Researcher: The target is GMP synthase [glutamine-hydrolyzing] from Pseudomonadota.

Its sequence is: MSHAPLLILKTGSTHAHIRDRLGDFDDWIAAGLRAGGATVLATHDAQVDGPPKAPQRFSGVVLTGSHHMVSEREPWSEALVPWLQAAVEAGTPLLGICYGHQLLAHALGGEVAHHPDGVEIGTVTVARHAASEADPLLGDLPEHFPAQAVHWQSVRRLPADAVLLAGSAHEAHHAFRVGERAWGVQFHPEFSDEALRAYLDGLGPALAQEGLDAAQIADALRPTPEAASVLPRFARLALG

The starting minibinder is: MRPLSEEELRELIEYFAYLHKKYYGYYGDQEHVDILFERAISSPEKAAEYQDHFLLFVAYVREQHQ

Predicted structure:
Amino acid sequence: MSHAPLLILKTGSTHAHIRDRLGDFDDWIAAGLRAGGATVLATHDAQVDGPPKAPQRFSGVVLTGSHHMVSEREPWSEALVPWLQAAVEAGTPLLGICYGHQLLAHALGGEVAHHPDGVEIGTVTVARHAASEADPLLGDLPEHFPAQAVHWQSVRRLPADAVLLAGSAHEAHHAFRVGERAWGVQFHPEFSDEALRAYLDGLGPALAQEGLDAAQIADALRPTPEAASVLPRFARLALG
Amino acid sequence: MRPLSEEELRELIEYFAYLHKKYYGYYGDQEHVDILFERAISSPEKAAEYQDHFLLFVAYVREQHQ
Repeated sequence: MSHAPLLILKTGSTHAHIRDRLGDFDDWIAAGLRAGGATVLATHDAQVDGPPKAPQRFSGVVLTGSHHMVSEREPWSEALVPWLQAAVEAGTPLLGICYGHQLLAHALGGEVAHHPDGVEIGTVTVARHAASEADPLLGDLPEHFPAQAVHWQSVRRLPADAVLLAGSAHEAHHAFRVGERAWGVQFHPEFSDEALRAYLDGLGPALAQEGLDAAQIADALRPTPEAASVLPRFARLALG
Repeated sequence: MRPLSEEELRELIEYFAYLHKKYYGYYGDQEHVDILFERAISSPEKAAEYQDHFLLFVAYVREQHQ
């Protein structure tokens, strides 16, 4: 078995005040991957260093979330498109989270735009589709499970080859797979309820302008261990 | 690296689009180039950021196709 590293591919960072208290997206992802047996991790910031090394050098790759918008097609993000296409072609295990989920869909011919019904934020119920029963990453999760979500954009149309794995009342495309080993999830398996609470504090005025009550959403937050298990499950699958 | 003029920056963006199309996929329509250019010149900070990102991609392509 190759002992190549699992790559955490950063597409962004959380807010500085959250990072200073709770860590950043890559710290939270690393913890989840270590819980699944990962001992060799690499981190690469696409905005600082451009595309990473060839996908074949890694046992698997997790793309982080970001506060950027995939539909803006910024240069650093578009530069990752060919790398992601190569990773899928090579069969490298991939997990795109939030921004990473959307960027993966975009790279493979899907469409990303603002969700017509606005933001999905809070602890939400994700429901698995029947197609997910045989899925090696999601198939053993409960039919319904809580997940932390915070996103304004959505995969509006999946790549033609994608298998839809899960949705929520707000977001029909919460999880998909392309090929055998490339997954995207819109929810945040790496977020604790504390992390999402910290996001709500920073988003209060914006949410009020959308007619949402941040305090009510905060009161409904709860731990999401089933969604969080996606990370150790992915690590075990990639190291396999 | 010195800041590029607006003309040089547009040329760099067009080169990025050309390389992306040539080796990886098609994002080379003129509307996309124009949008990226408008964003790049919206402030000196954005111009510097975009210059760096485009140059990193050019370096990546050169490494992959030497």

Modeller: All structures and changes in binding here are predictions, not measurements.

Researcher: What consequence do p.Leu36Glu and p.Arg39Glu, together in the binder's second helix, have for binding?

Modeller: Predicted binding becomes much weaker, so the starting design remains the running best. Binder Leu36 rests against target Pro75, while binder Arg39 lies against target Glu72 and hydrogen-bonds to its backbone. The mutant cannot be placed reliably on the target. Glutamates probably suit neither a nonpolar proline ring nor an acidic neighbour, but their effects cannot be separated.

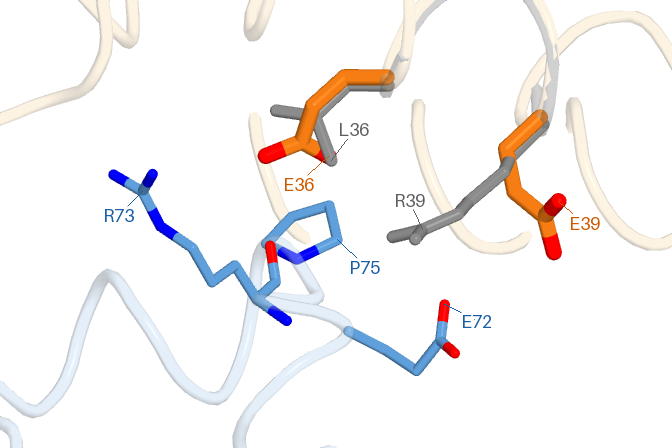
The p.Leu36Glu and p.Arg39Glu mutant is overlaid on the earlier pose near target Glu72, Arg73 and Pro75, with old side chains gray, new ones orange and target residues blue. Dashes in these pictures mark polar contacts in a single prediction; the discussion ignores those that don't recur across predictions.

Researcher: How would p.Tyr24Ile, in the first helix, change the interaction?

Modeller: It is predicted to weaken it greatly, and is not kept. Binder Tyr24 leans on target Pro82, whereas the mutant has no dependable binding arrangement. A broad aromatic ring may cover the proline in a way that a short, branched side chain cannot.

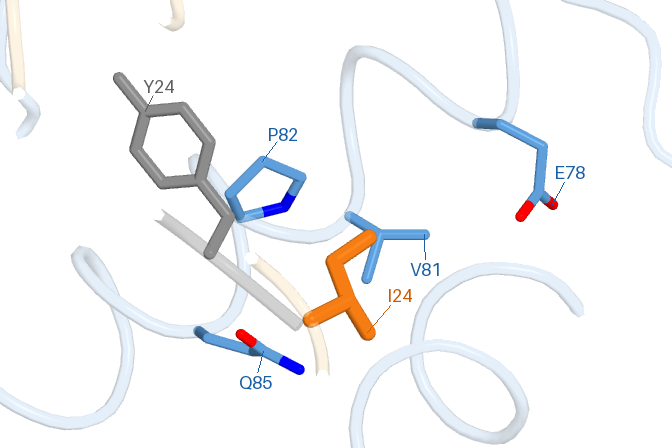
The p.Tyr24Ile mutation is shown with target Glu78, Val81, Pro82 and Gln85.

Researcher: Would p.Lys46Glu, in the third helix, be a gain or a loss?

Modeller: A large predicted loss, so the lysine stays. Binder Lys46 has no consistent target contact, and the mutant's placement is uncertain, so contacts do not explain this. Charge might: target Glu74 is nearby and already close to binder Glu49, so another acid could add repulsion.

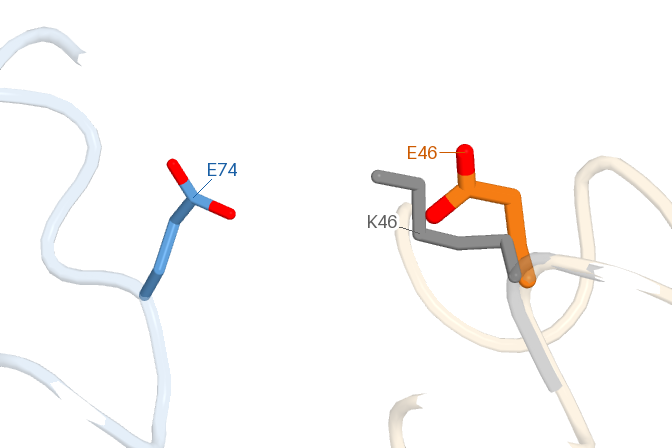
The p.Lys46Glu mutant is overlaid on the earlier pose beside target Glu74.

Researcher: Is the p.His20Leu mutant, altered in the first helix, predicted to be the better binder?

Modeller: Yes, predicted far better, and it becomes the running best. Binder His20 hydrogen-bonds to the backbone of target Glu78 and touches target Val81 and Pro82. Leucine keeps only the Pro82 contact, but binder Phe16 now meets target Pro75, and binder Tyr26 lies against target Glu78 and hydrogen-bonds to it. A nonpolar residue here may let its neighbours settle more favourably.

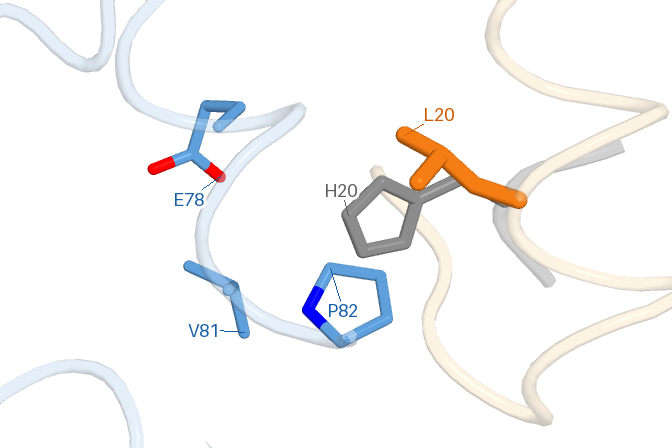
The p.His20Leu mutation is shown with target Glu78, Val81 and Pro82.

Researcher: Does p.Gly28Ile, in the loop after the first helix, hurt binding?

Modeller: No, it is predicted to help, and it joins Leu20 in the running best. Binder Gly28 makes no lasting contact, while isoleucine reaches target Glu78. It may add packing against the glutamate's carbon stem, or it may stiffen a loop that glycine leaves flexible.

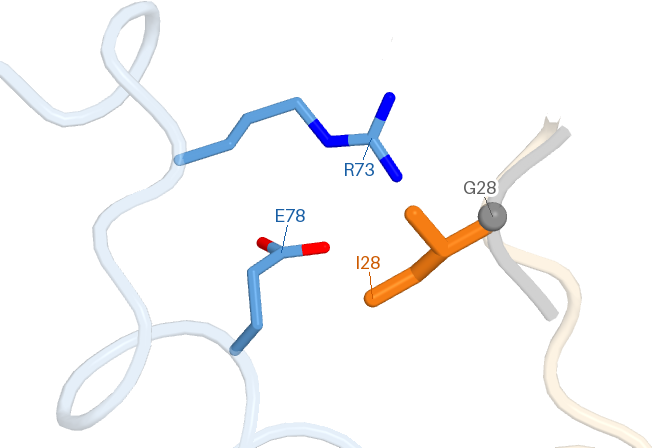
The p.Gly28Ile mutation is shown with target Arg73 and Glu78.

Researcher: What happens to binding with p.Tyr26Asn in that loop and p.His53Leu in the third helix?

Modeller: Modelled binding becomes much weaker, and both are dropped. Binder Tyr26 hydrogen-bonds to target Glu78 and His106 and rests on Glu78 and Val81. Binder His53 bonds to the backbone of target Gln47 and touches Gln47 and Trp76. No trustworthy complex emerges for the mutant. Asparagine may be too short, and leucine's side chain cannot hydrogen-bond, so either could be responsible.

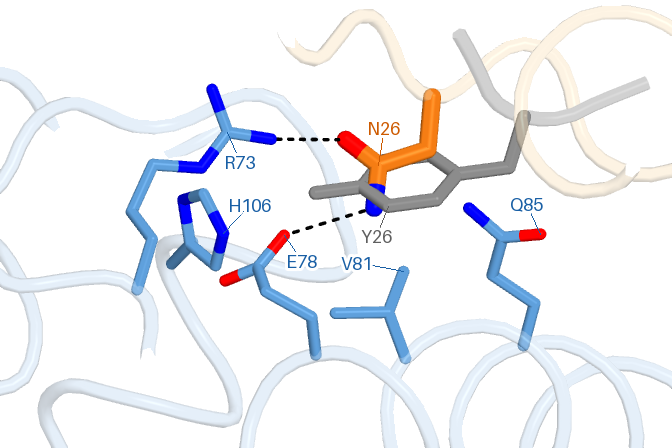
The p.Tyr26Asn mutation is shown with target Glu78, Val81 and His106 among its neighbours.

Researcher: How would p.His53Phe alone change the interaction?

Modeller: It likely wouldn't change predicted binding, so His53 stays. Phenylalanine gives up target Gln47, keeps Trp76, and adds Gly50, Pro75 and Ala79. Target Glu74 gains salt bridges from binder Arg39 and Lys46 and a hydrogen bond from binder Tyr50, while binder Leu56 loses target Gly50. These changes seem to balance, suggesting that the histidine's hydrogen bond is replaceable.

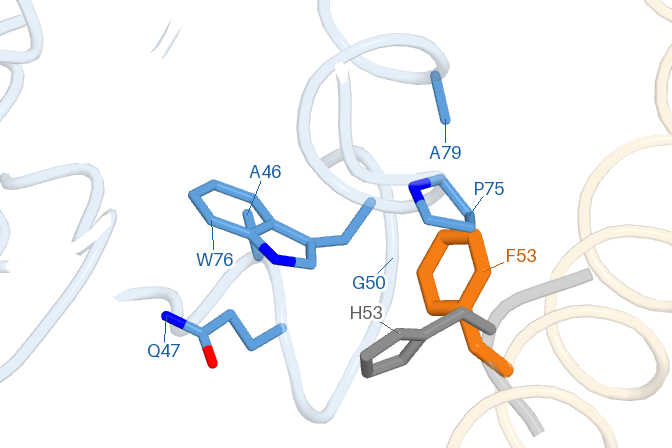
The p.His53Phe mutation is shown with target Gln47, Gly50, Pro75, Trp76 and Ala79.

Researcher: Would p.Arg39Pro be a gain or a loss?

Modeller: A large loss in computed binding, so it is set aside. In the running best, binder Arg39 has a salt bridge to target Glu72, besides its packing and backbone hydrogen bond. The mutant finds no convincing fit. Proline offers neither charge nor a hydrogen-bond donor, and it may also distort the second helix.

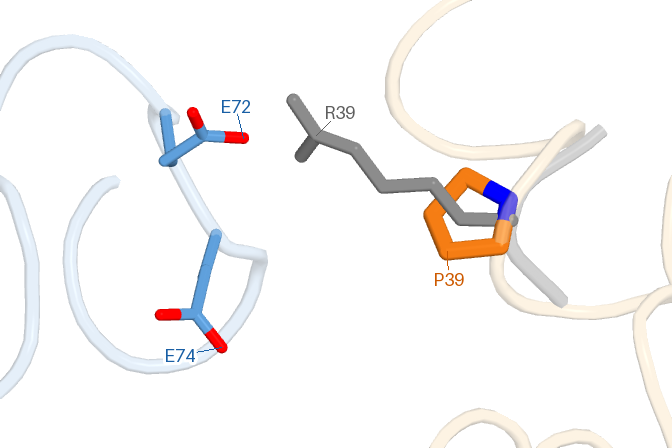
The p.Arg39Pro mutant is overlaid on the earlier pose near target Glu72 and Glu74.

Researcher: Is the mutant with p.Glu6Asp in the first helix and p.Tyr27Asp in the loop predicted to bind better?

Modeller: No, predicted comparable, and neither is kept. Binder position 6 has no regular contact with either side chain, and position 27 only grazes target Arg73 before and after. Binder Ile28 loses its contact with target Glu78 at no evident cost, so that contact may not be the whole reason isoleucine helps.

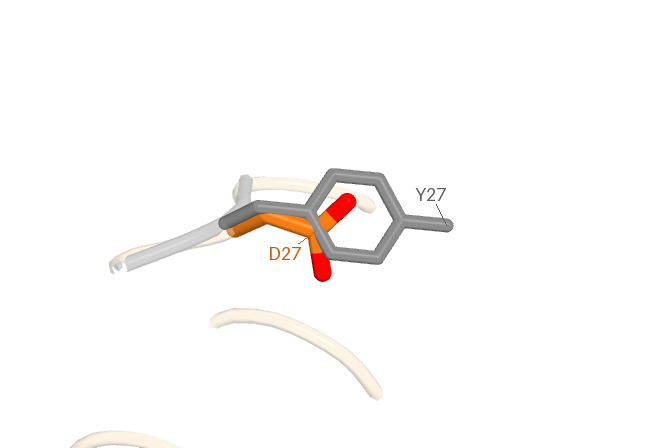
The p.Tyr27Asp mutation is shown, with no target residue close enough to draw.

Researcher: Does p.Leu56Arg, in the third helix, hurt binding?

Modeller: No, predicted binding is essentially unchanged, and the leucine stays. Binder Leu56 sits against target Asp49 and Gly50. Arginine instead lies along target Val48 and Asp49 and hydrogen-bonds to the Val48 backbone, apparently an even trade.

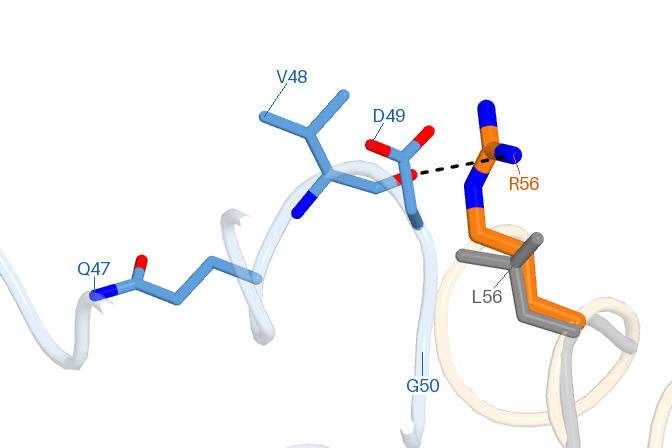
The p.Leu56Arg mutation is shown with target Gln47, Val48, Asp49 and Gly50.

Researcher: What consequence does p.Arg39Lys have for binding?

Modeller: Essentially none is predicted, so Arg39 remains. Lysine loses the arginine's packing against target Glu72 but preserves the salt bridge and backbone hydrogen bond. Considering the glutamate and proline mutants too, this position seems to need a positive hydrogen-bond donor more than arginine's particular shape.

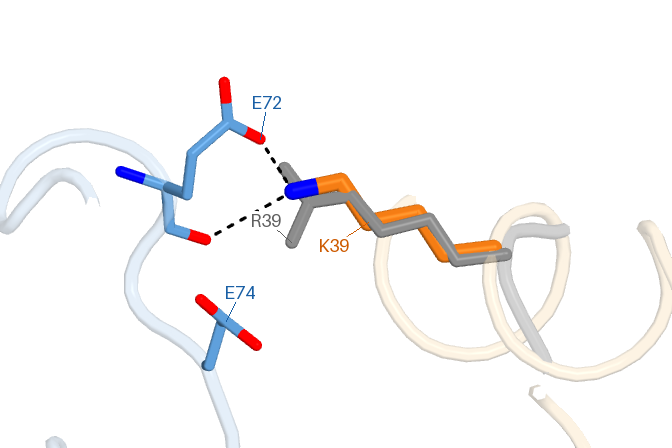
The p.Arg39Lys mutation is shown with target Glu72 and Glu74.

Researcher: How would p.Asp52Arg and p.Phe54Met, both in the third helix, change the interaction?

Modeller: They are predicted to strengthen it, and both enter the running best. Binder Asp52 has no stable partner on the target, whereas the longer arginine hydrogen-bonds to the backbone of target Gln47. Binder Met54 touches target Pro75, as the phenylalanine does. The new bond is a plausible reason, but neither mutation is tested alone.

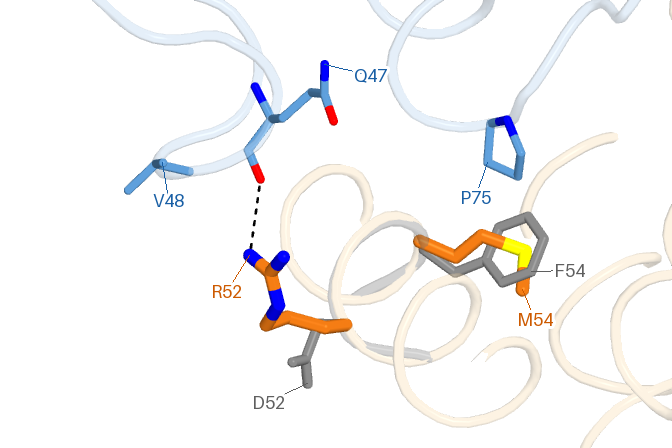
The p.Asp52Arg and p.Phe54Met mutations are shown with target Gln47, Val48 and Pro75.

Researcher: On this running best, would p.Tyr24Ile be a gain or a loss?

Modeller: Again a large predicted loss, so Tyr24 stays. Here isoleucine touches target Pro82 just as tyrosine does, but binder Phe16 loses target Ala79. Merely reaching the proline seems insufficient, and the aromatic ring may help seat the whole first helix.

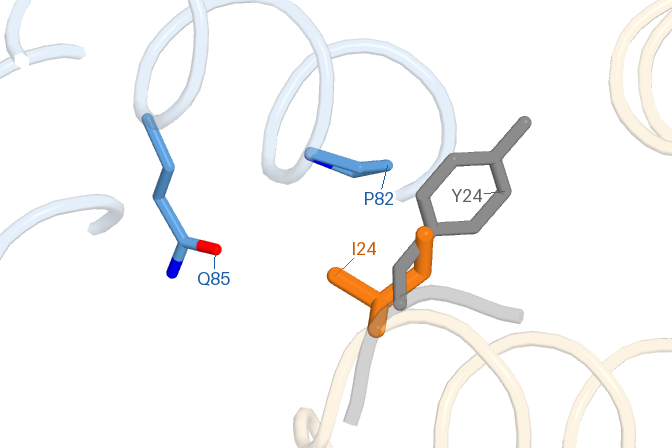
The p.Tyr24Ile mutation is shown with target Pro82 and Gln85.

Researcher: Is the mutant with p.Tyr26Ser in the loop and p.Tyr60Phe in the third helix predicted to be the better binder?

Modeller: No, predicted worse, and it is not kept. Serine loses the tyrosine's hydrogen bonds to target Glu78 and His106, and only brushes target Val81, Pro82 and Gln85. Binder position 60 meets target Pro51 with either ring. The backbone of binder Tyr27 gains a hydrogen bond to target Arg73, while binder Phe16 loses target Ala79. Losing Tyr26 is the likelier cause, though the pairing leaves that unproven.

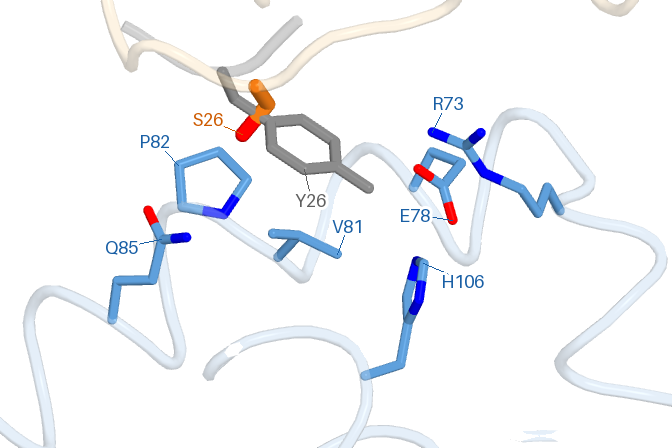
The p.Tyr26Ser mutation is shown with target Glu78, Val81, Pro82, Gln85 and His106.

Researcher: Does p.Phe57Leu, in the third helix, hurt binding?

Modeller: No, modelled binding is about the same, and Phe57 is retained. The phenylalanine spans target Pro51 and Ala79, while leucine reaches only Ala79. Binder Tyr60 gains a hydrogen bond to the backbone of target Pro52, which may compensate.

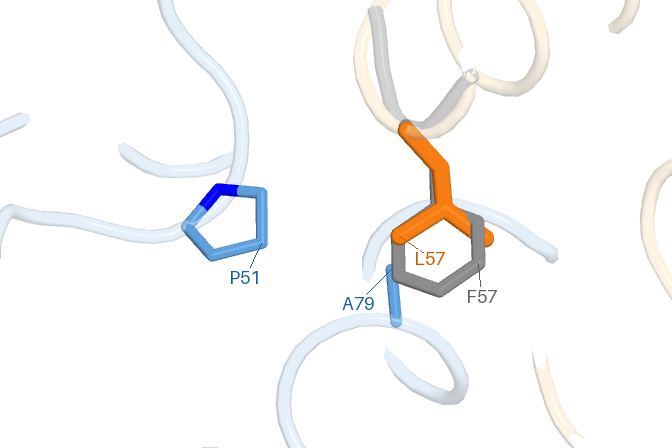
The p.Phe57Leu mutation is shown with target Pro51 and Ala79.

Researcher: What do p.Phe16Tyr in the first helix and p.Arg52Gln in the third do to binding?

Modeller: Predicted binding is about unchanged, so neither is carried forward. Binder Phe16 touches target Pro75 and Ala79; tyrosine loses Ala79 but keeps Pro75 and hydrogen-bonds to its backbone. Binder Gln52 only skims target Gln47, without the arginine's hydrogen bond. The changes may offset each other, or each may matter little.

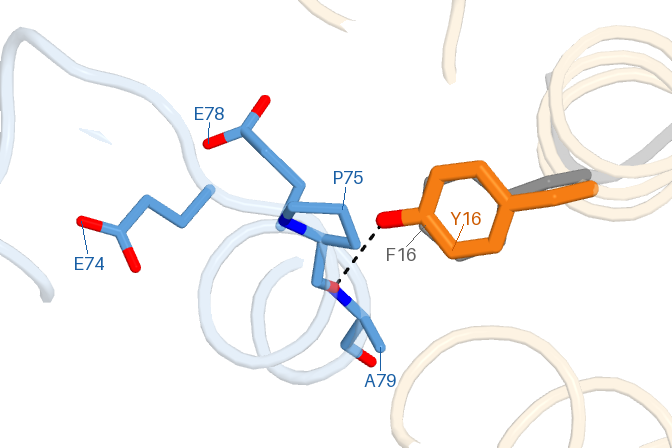
The p.Phe16Tyr mutation is shown with target Glu74, Pro75, Glu78 and Ala79.

Researcher: Which design is best overall?

Modeller: The one carrying p.His20Leu, p.Gly28Ile, p.Asp52Arg and p.Phe54Met. It is predicted to bind far better than the start, and its interface is modelled with confidence.

Its sequence is: MRPLSEEELRELIEYFAYLLKKYYGYYIDQEHVDILFERAISSPEKAAEYQRHMLLFVAYVREQHQ

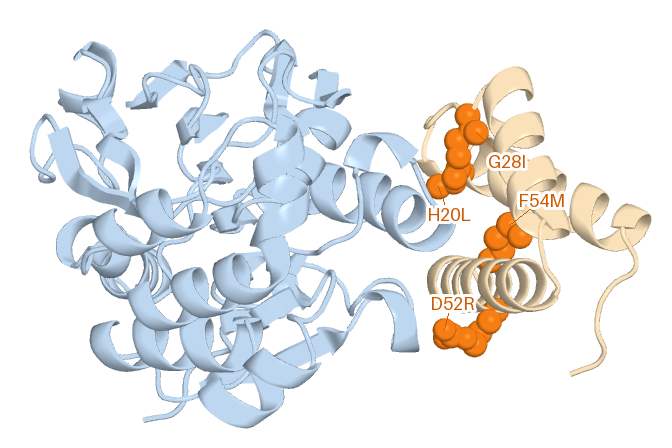
The whole final complex is shown with the target pale blue, the binder pale orange and side chains that differ from the start as orange spheres.

Researcher: What does this target want from a binder?

Modeller: The predictions favour nonpolar cover for the target's prolines: binder Leu20 and Tyr24 over Pro82, binder Phe16, Leu36, Tyr50 and Met54 around Pro75, and binder Phe57 and Tyr60 over Pro51. The clearest preferences are leucine over histidine at 20 and tyrosine over isoleucine at 24. In the binder's loop, they favour isoleucine over glycine at 28 and, judging from paired mutations, a tyrosine at 26 that reaches target Glu78 and His106.

They also favour arginine or lysine at binder position 39, facing target Glu72. Binder Arg52 and Met54 are favoured as a pair, while the same helix tolerates phenylalanine at 53, arginine at 56 or leucine at 57. The predictions argue against proline at 39, small polar replacements for Tyr26, and new acidic side chains near target Glu72 and Glu74.